The target is a putative nickel-responsive regulator from Variovorax.

Target sequence: MNRFTISLDEQLARQFEMLIAQKRYTSRSEAVRDLIRYGLGRAGLRGMQFDAVVSACIASVSYVYDTREVALAARLQALRHENHGMVTACNQTPLDHGSCLECVVLRGPIAAVHDVADQLMSLRGVRHGQANVVALADDAAPHVHTHSSAPPHSHLTPLN

Starting nanobody binder: QVQLQESGGGLVQAGGSLRLSCTTSGLTGPLDSLSWFRQAPGEEREFVGAILWSDDITDYADSVKGRFTISRDNAKNTFYLQMNSLKTEDTAVYYCAANVRERSGDRPFEDYWGQGTQVTVSS

Predicted starting complex, target first:
């Protein structure tokens, strides 16, 4: 178990104590570990084990936009099309006043999935953008297909 | 089955005009919007302009504002891209794309795209 000490300014320390109370953590160490896991998850490193190769992820990306902003809707459509190889699902839920909640599921190389998620969420007019990224690892036993015409297949498992 | 077919592409001199058509068929629900995109060799697909079906609201990329106009003919199920004052940098394959309103949960979300039409602007 590694130990370290952190110093927080007064404002940040108050916010941290509010979080501890709200989430009902039993210790500051528990809260810090949970925040670290959350931060690593956003970076595509959550659940990483040193004996696993992290090369891929699956992510859910959700956001709200006004479908009457036709240029925005079109740019979102083009991003999904240009990245169709990574888009495994897309759902649109109508909201009041022409707004839409869209959820796009992306699967692919970690850097590519993050890049597409960032492009979707950063378009002007996209609101409430959030990505939940789950790193995937290849199984420990590689599959060798000597003399096979079939492409190699890997088994992807969530790191957690 | 929704189908989009572009036509009207060709070779034109710089400063000239060209009108592209996008004919829609097989629509089973209201069309929300129709968009034009273009892609030059070795480049990413670029937004050109779009029209909202219900209100005829249009928007365009800055690079084509004032030169390109989107219109529609409901009787022919056809949308147009009028391209004026063409420049050599407008050379690309032009695509139309449709956003169709679908009932939630009835089928997977699908984008509809045409096959593209080549526009070549010579100097």
């Amino acid at each position: 178990m590694n130990r370290f000490t952190i110093s927080l300014d007064e404002q940040l320390a108050r916010q941290f104590e509010m979080l501890i109370a709200q989430k009902r953590y039993t210790s500051r160490s528990e809260a810090v570990r949970d925040l670290i896991r959350y931060g690593l998850g956003r970076a595509g490193l959550r659940g990483m084990q040193f004996d696993a190769v992290v090369s891929a992820c699956i992510a859910s990306v959700s956001y709200v936009y006004d479908t009457r902003e036709v240029a925005l809707a079109a740019r979102l459509q083009a991003l999904r099309h240009e990245n169709h190889g990574m888009v495994t699902a897309c759902n649109q839920t109508p909201l009041d006043h022409g707004s839409c909640l869209e959820c796009v599921v992306l699967r692919g190389p970690i850097a590519a999935v993050h890049d597409v998620a960032d492009q979707l969420m950063s378009l002007r007019g996209v609101r409430h953008g959030q990505a939940n990224v789950v790193a995937l690892a290849d199984d420990a036993a590689p599959h060798v297909h000597t003399h096979s015409s079939a492409p190699p297949h890997s088994h992807l498992t969530p790191l957690n | 089955q929704v189908q989009l077919q572009e036509s009207g592409g060709g070779l034109v001199q710089a400063g000239g005009s060209l009108r592209l058509s996008c004919t829609t068929s097989g629509l089973t629900g209201p069309l929300d919007s129709l968009s034009w995109f273009r892609q030059a060799p070795g480049e990413e697909r670029e937004f050109v302009g779009a029209i909202l079906w219900s209100d005829d609201i249009t928007d365009y990329a800055d690079s084509v504002k004032g030169r390109f106009t989107i219109s529609r003919d409901n009787a022919k199920n056809t949308f147009y891209l009028q391209m004026n004052s063409l420049k050599t940098e407008d050379t690309a394959v032009y695509y139309c794309a449709a956003n169709v309103r679908e009932r939630s949960g009835d089928r997977p979300f699908e984008d509809y795209w045409g096959q593209g039409t080549q526009v070549t602007v010579s100097s």

All structures and effects on binding described here are computed predictions, not measurements.

Trial 1. What does A98Q, in the binder's CDR3 loop, do to the starting design?

Result: It is predicted to impair binding. Ala98 hydrogen-bonds through its backbone to target Gln77, on a helix, and the variant cannot be placed reliably. A longer side chain may crowd this close approach. The starting design remains the running best.

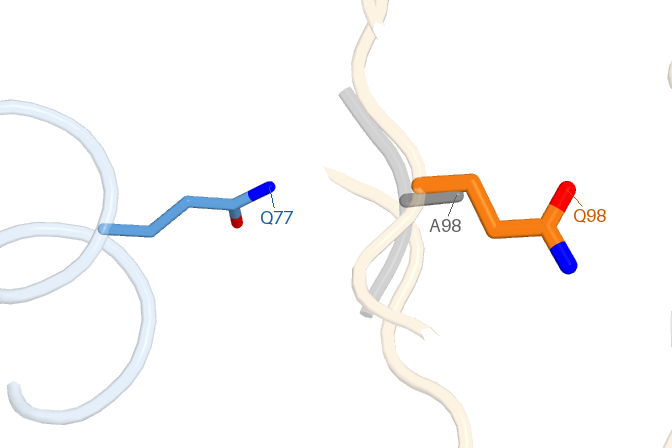
A98Q near target Gln77, overlaid on the earlier pose, with the old side chain gray, the new one orange and target residues blue. Each close-up shows one of several predicted models, with close polar atoms joined by dashes; the text counts only contacts that most of the models share.

Trial 2. How does A97R, one position earlier in CDR3, fare?

Result: It ranks lower and is dropped. Ala97 only grazes target Gln77, and with arginine the binder's placement becomes uncertain. There may be too little room for a long, charged side chain.

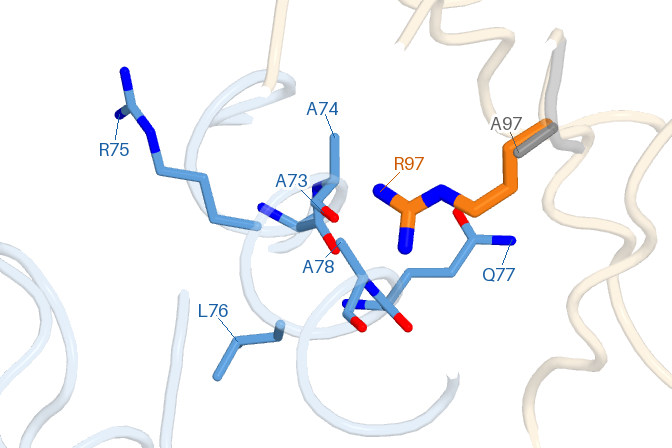
A97R overlaid on the earlier pose, beside target residues Ala73 to Ala78.

Trial 3. What happens with D59Y in CDR2?

Result: Predicted affinity is lower, so Asp59 stays. The aspartate rests against target Ala71 on the helix, while the tyrosine variant has no dependable pose. An aromatic ring may be too large for that spot.

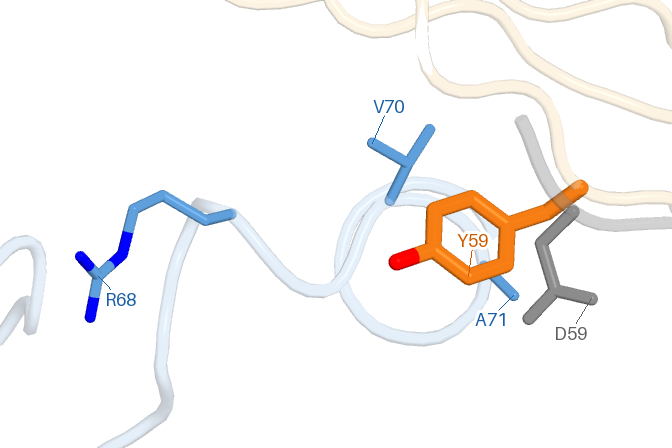
D59Y with target Arg68, Val70 and Ala71.

Trial 4. What follows from reversing a CDR3 charge with E110R?

Result: This is a predicted loss, and it is set aside. Glu110 has no lasting contact with the target, and the variant cannot be positioned with confidence, so contacts do not explain the outcome.

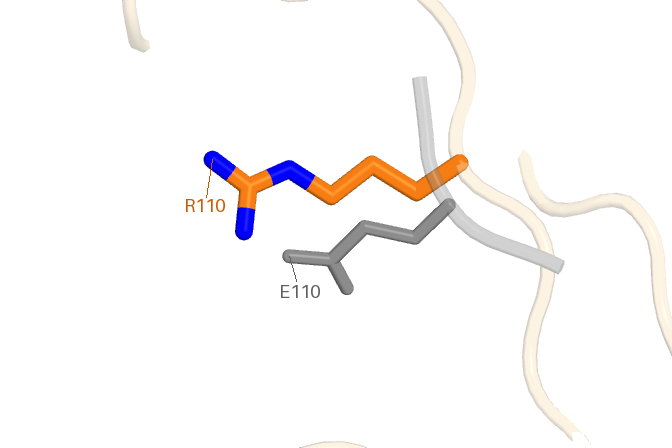
E110R, with no target residue near enough to draw.

Trial 5. How does D106W in CDR3 affect the design?

Result: It is predicted to improve binding greatly and becomes the running best. Asp106 has no consistent target partner, whereas Trp106 lies against target Asn91, Gln92, Thr93 and Cys103, all in strands. Binder Arg101 gains a hydrogen bond to target Tyr65 and contact with Gln92, and the backbone of binder Gly105 bonds to target Thr93. Binder Phe47 loses touch with target Arg75. The broad indole ring probably anchors the loop on the strands, helping its neighbors engage.

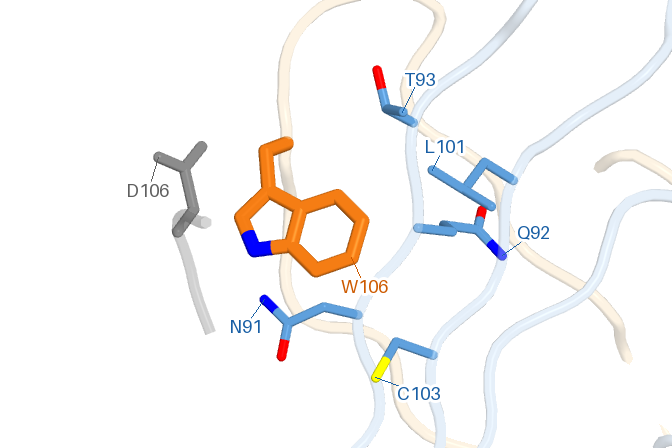
D106W with target Asn91, Gln92, Thr93 and Cys103, the old binder overlaid on the new pose.

Trial 6. With Trp106 in place, what does N99L in CDR3 do?

Result: It ranks far lower and is discarded. Asn99 lightly touches target Gln77, and the leucine variant finds no reliable placement. Leucine is similar in size but its side chain cannot hydrogen-bond, which suggests that polarity matters here.

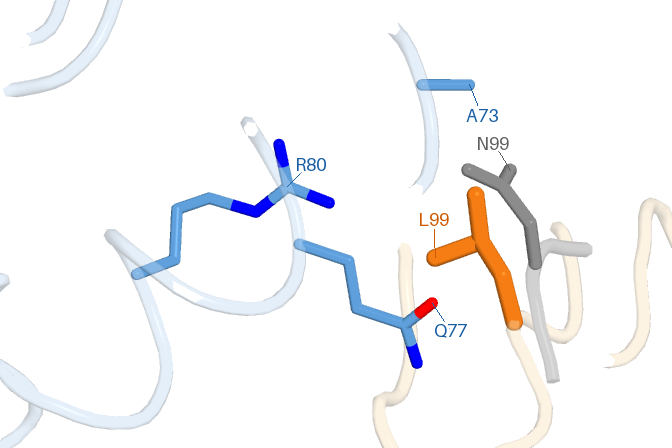
N99L with target Ala73, Gln77 and Arg80.

Trial 7. How does I57R in CDR2 compare with the running best?

Result: It brings a large predicted loss, so Ile57 stays. Isoleucine brushes target Arg68 and Val70, while arginine brushes Arg68 and Glu69. Binder Trp106 trades target Gln92 and Thr93 for Ala89 and Cys90, binder Gly105 loses its bond to target Thr93, and binder Glu44 nears the like-charged target Glu82. A positive charge beside target Arg68 may nudge the whole binder out of position.

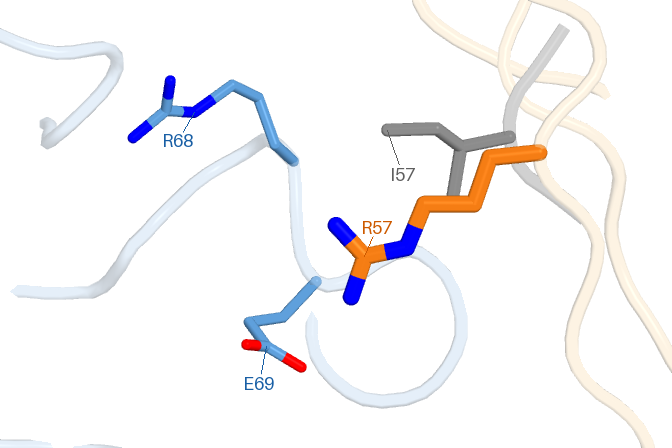
I57R with target Arg68 and Glu69.

Trial 8. What about I57W at the same position?

Result: This change is predicted to be very harmful and is not kept. The light contacts with target Arg68 and Val70 give way to an uncertain pose. Arginine and tryptophan are both larger than isoleucine, so size may explain the two outcomes better than charge.

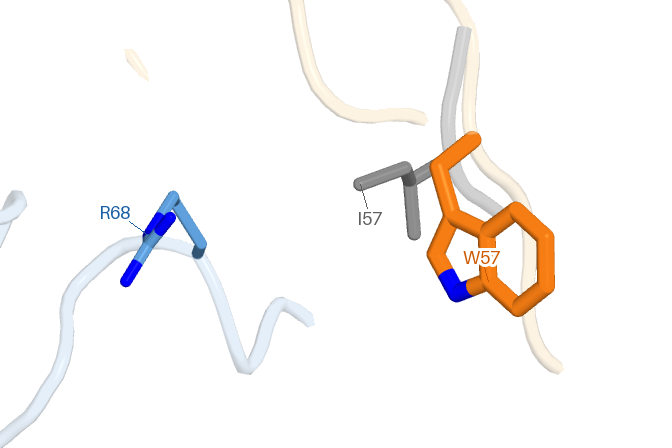
I57W overlaid on the earlier pose, beside target Arg68.

Trial 9. What is the effect of D111L in CDR3?

Result: Predicted affinity is far lower, and Asp111 is retained. It forms a salt bridge with target Arg80 and both touches and hydrogen-bonds to target Gln77. The variant has no trustworthy pose, plausibly because a leucine side chain can supply neither polar interaction.

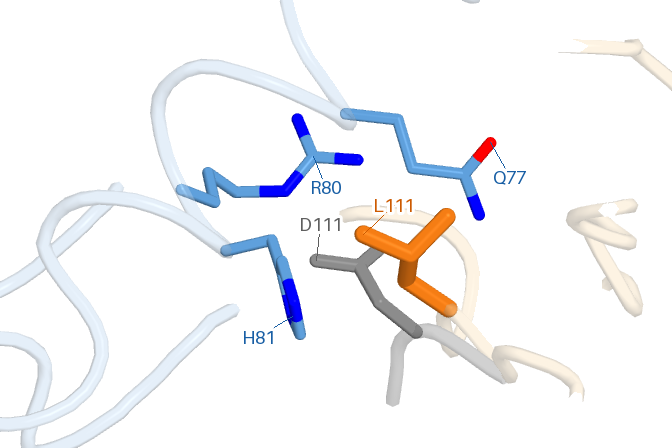
D111L overlaid on the earlier pose, with target Gln77, Arg80 and His81.

Trial 10. How does the design respond to W106S in CDR3?

Result: It ranks far lower, so Trp106 stays. Serine hydrogen-bonds to target Thr93 but gives up the ring's packing across Asn91, Gln92, Thr93 and Cys103. Binder Gly105 also loses its backbone bond to target Thr93. With aspartate and serine both well behind tryptophan, this site appears to reward broad surface coverage.

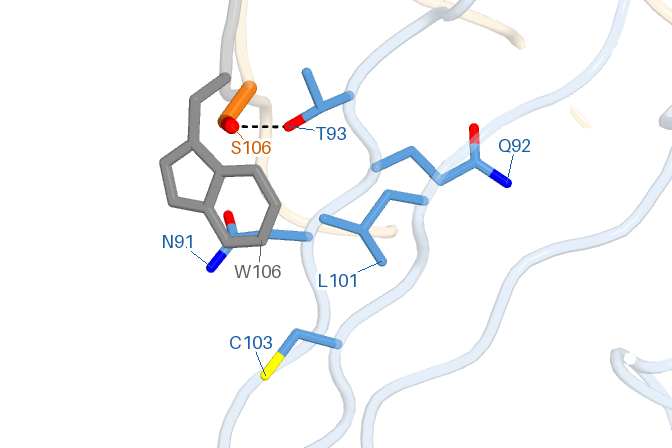
W106S with target Asn91, Gln92, Thr93, Leu101 and Cys103.

Trial 11. What does I51W in CDR2 bring?

Result: It is predicted to impair binding severely and is dropped. Ile51 just reaches target Val70, while tryptophan makes no persistent contact. Target Val70 now meets binder Phe47 and Asp59 instead of Ala50, Asp59 leaves target Ala71, and binder Ala98 loses its backbone bond to target Gln77. The bulky ring seems to act indirectly, altering how the binder sits on the helix.

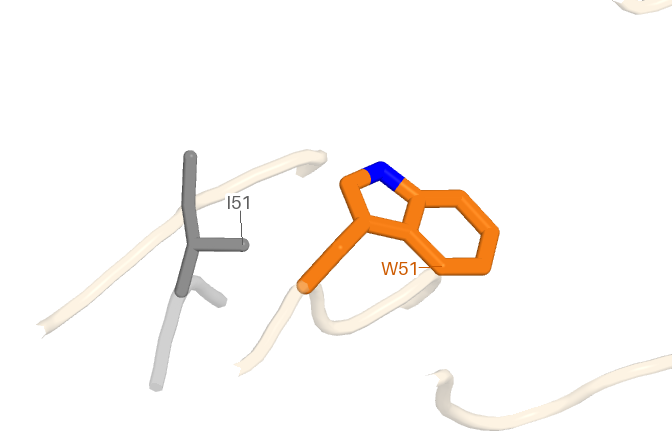
I51W, with no target residue within drawing range.

Trial 12. What happens when D32N removes a charge from CDR1?

Result: The predicted loss is large, and Asp32 stays. It only skims target Thr67, in a loop, and the variant's placement is uncertain. So faint a contact does not account for the outcome.

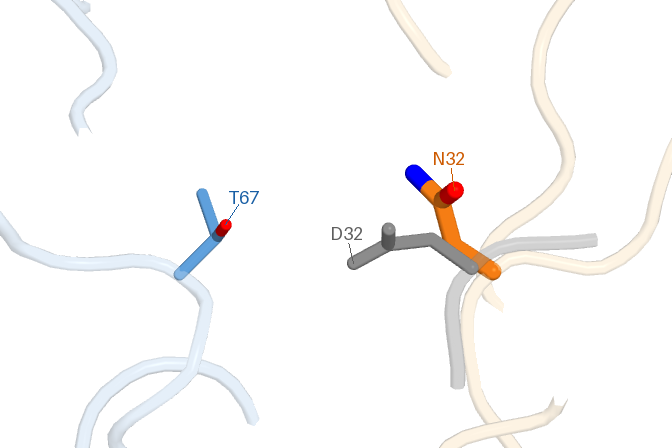
D32N with target Thr67.

Trial 13. How does R107A in CDR3 fare?

Result: It is predicted to be helpful and joins D106W in the running best. Arginine and alanine both make a backbone-to-backbone hydrogen bond with target Gln92, so that pairing does not need the long side chain. Elsewhere, binder Glu44 moves near target Glu82, a meeting of like charges that would normally be unfavorable. The contacts leave the gain unexplained.

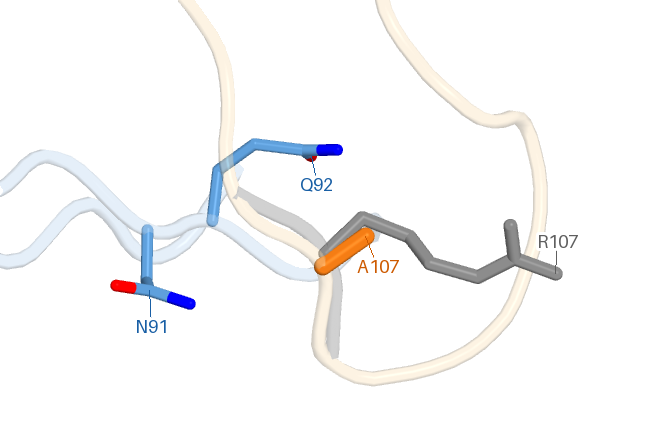
R107A with target Asn91 and Gln92.

Trial 14. With Trp106 and Ala107 in place, what does F109N in CDR3 do?

Result: It ranks lower and is not carried forward. Phe109 nestles against target Arg80, Cys90, Asn91, Gln92 and Glu102, and pairs its backbone with Cys90. Asparagine instead bonds to the backbone of target Arg80 and touches Val87. Binder Arg101 moves away from target Arg80 and loses its hydrogen bond to target Tyr65 and its salt bridge with target Glu102. New strand contacts from binder Gly105 and Trp106 apparently cannot replace a ring that spans helix and strands.

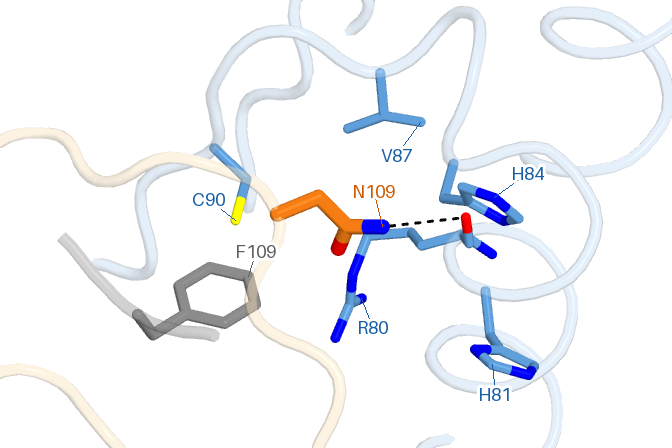
F109N with target Arg80, His81, His84, Val87 and Cys90, the old binder overlaid on the new pose.

Trial 15. What comes of G105D in CDR3?

Result: Predicted affinity is much lower, so Gly105 remains. Its backbone hydrogen bond to target Thr93 is reduced to a glancing touch, although binder Glu44 no longer sits close to target Glu82. Glycine may allow a loop shape or close approach that aspartate hinders.

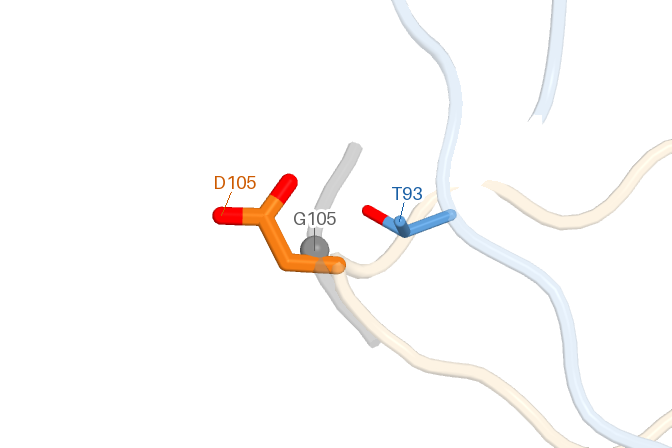
G105D with target Thr93.

Trial 16. How does D59R in CDR2 compare with the running best?

Result: It is predicted to be very harmful and is discarded. Arg59 lies against target Val70 in place of Ala71. Binder Ile57 loses its packing with target Arg68, and binder Gly105 its bond to target Thr93. Together with the tyrosine variant, this suggests that position 59 favors a short side chain, a negative charge, or both.

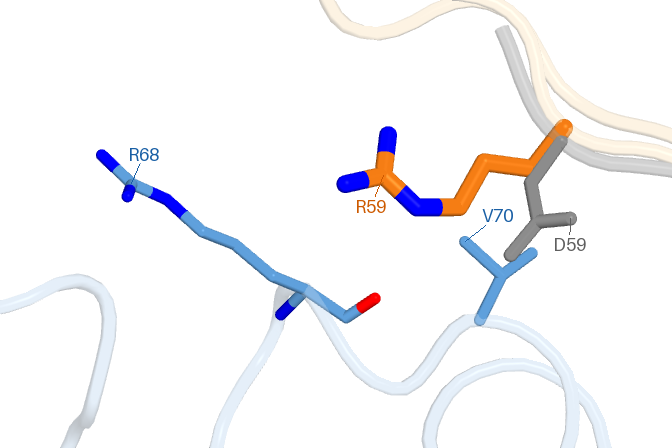
D59R with target Arg68 and Val70, the old binder overlaid on the new pose.

Trial 17. What does I51F in CDR2 do?

Result: It is predicted to be harmless, ranking about the same, and the running best is unchanged. Like tryptophan, phenylalanine gives up the faint contact with target Val70, binder Ala50 leaves Val70, and binder Asp59 shifts there from target Ala71. Here, however, binder Ala98 keeps its bond to target Gln77, binder Ser35 gains one, and binder Asp55 settles against target Arg68. Binder Glu44 also moves away from target Glu82. These differences may explain why the smaller ring is tolerated.

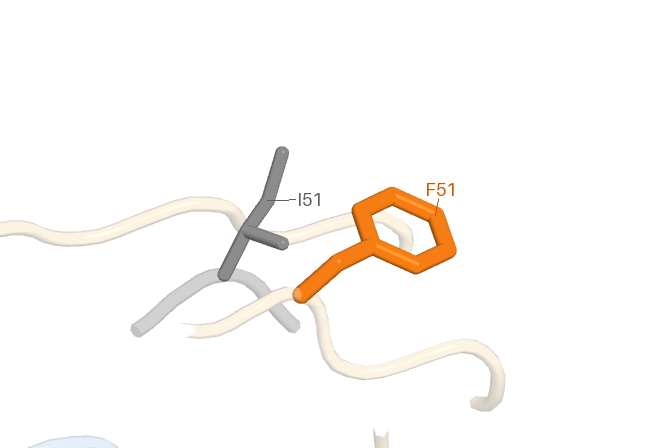
I51F, with no target residue close enough to show.

The overall best design is D106W+R107A, which ranks far higher than the start and has a confidently predicted interface.

Final sequence: QVQLQESGGGLVQAGGSLRLSCTTSGLTGPLDSLSWFRQAPGEEREFVGAILWSDDITDYADSVKGRFTISRDNAKNTFYLQMNSLKTEDTAVYYCAANVRERSGWAPFEDYWGQGTQVTVSS

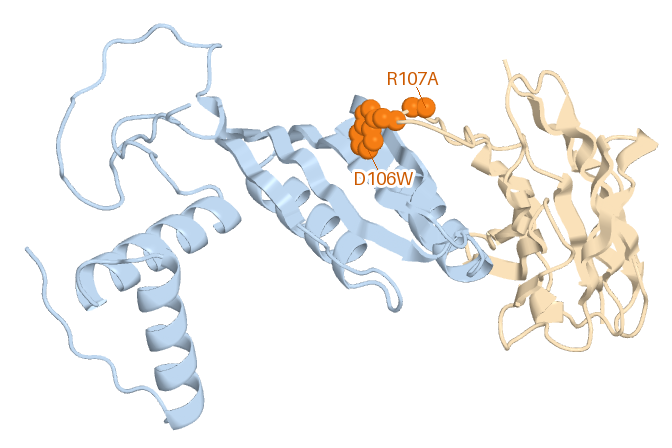
The final complex, with the target pale blue, the binder pale orange and the side chains changed by D106W+R107A as orange spheres.

The predictions favor a binder that covers the target's strands with CDR3 while holding the neighboring helix. Aromatic side chains suit the strands: Trp106 over target Asn91 to Thr93 and Cys103, and Phe109 reaching from the strands to target Arg80. Around them, glycine is preferred to aspartate at binder position 105 and alanine to arginine at 107, both bonding to the target through the backbone.

On the helix, the predictions favor polar partners for polar residues, with binder Asp111 meeting target Arg80 and binder Asn99 meeting target Gln77. The binder's framework residues Phe37, Phe47, Arg45 and Trp113 cover the helix's alanines and His81, though no trial tests them.

The changes to avoid are larger side chains at binder Ala97, Ala98, Ile57 and Asp59, and tryptophan at position 51, where phenylalanine is tolerated. The predictions also favor keeping binder Asp32 and Glu110, even though they make little or no contact with the target.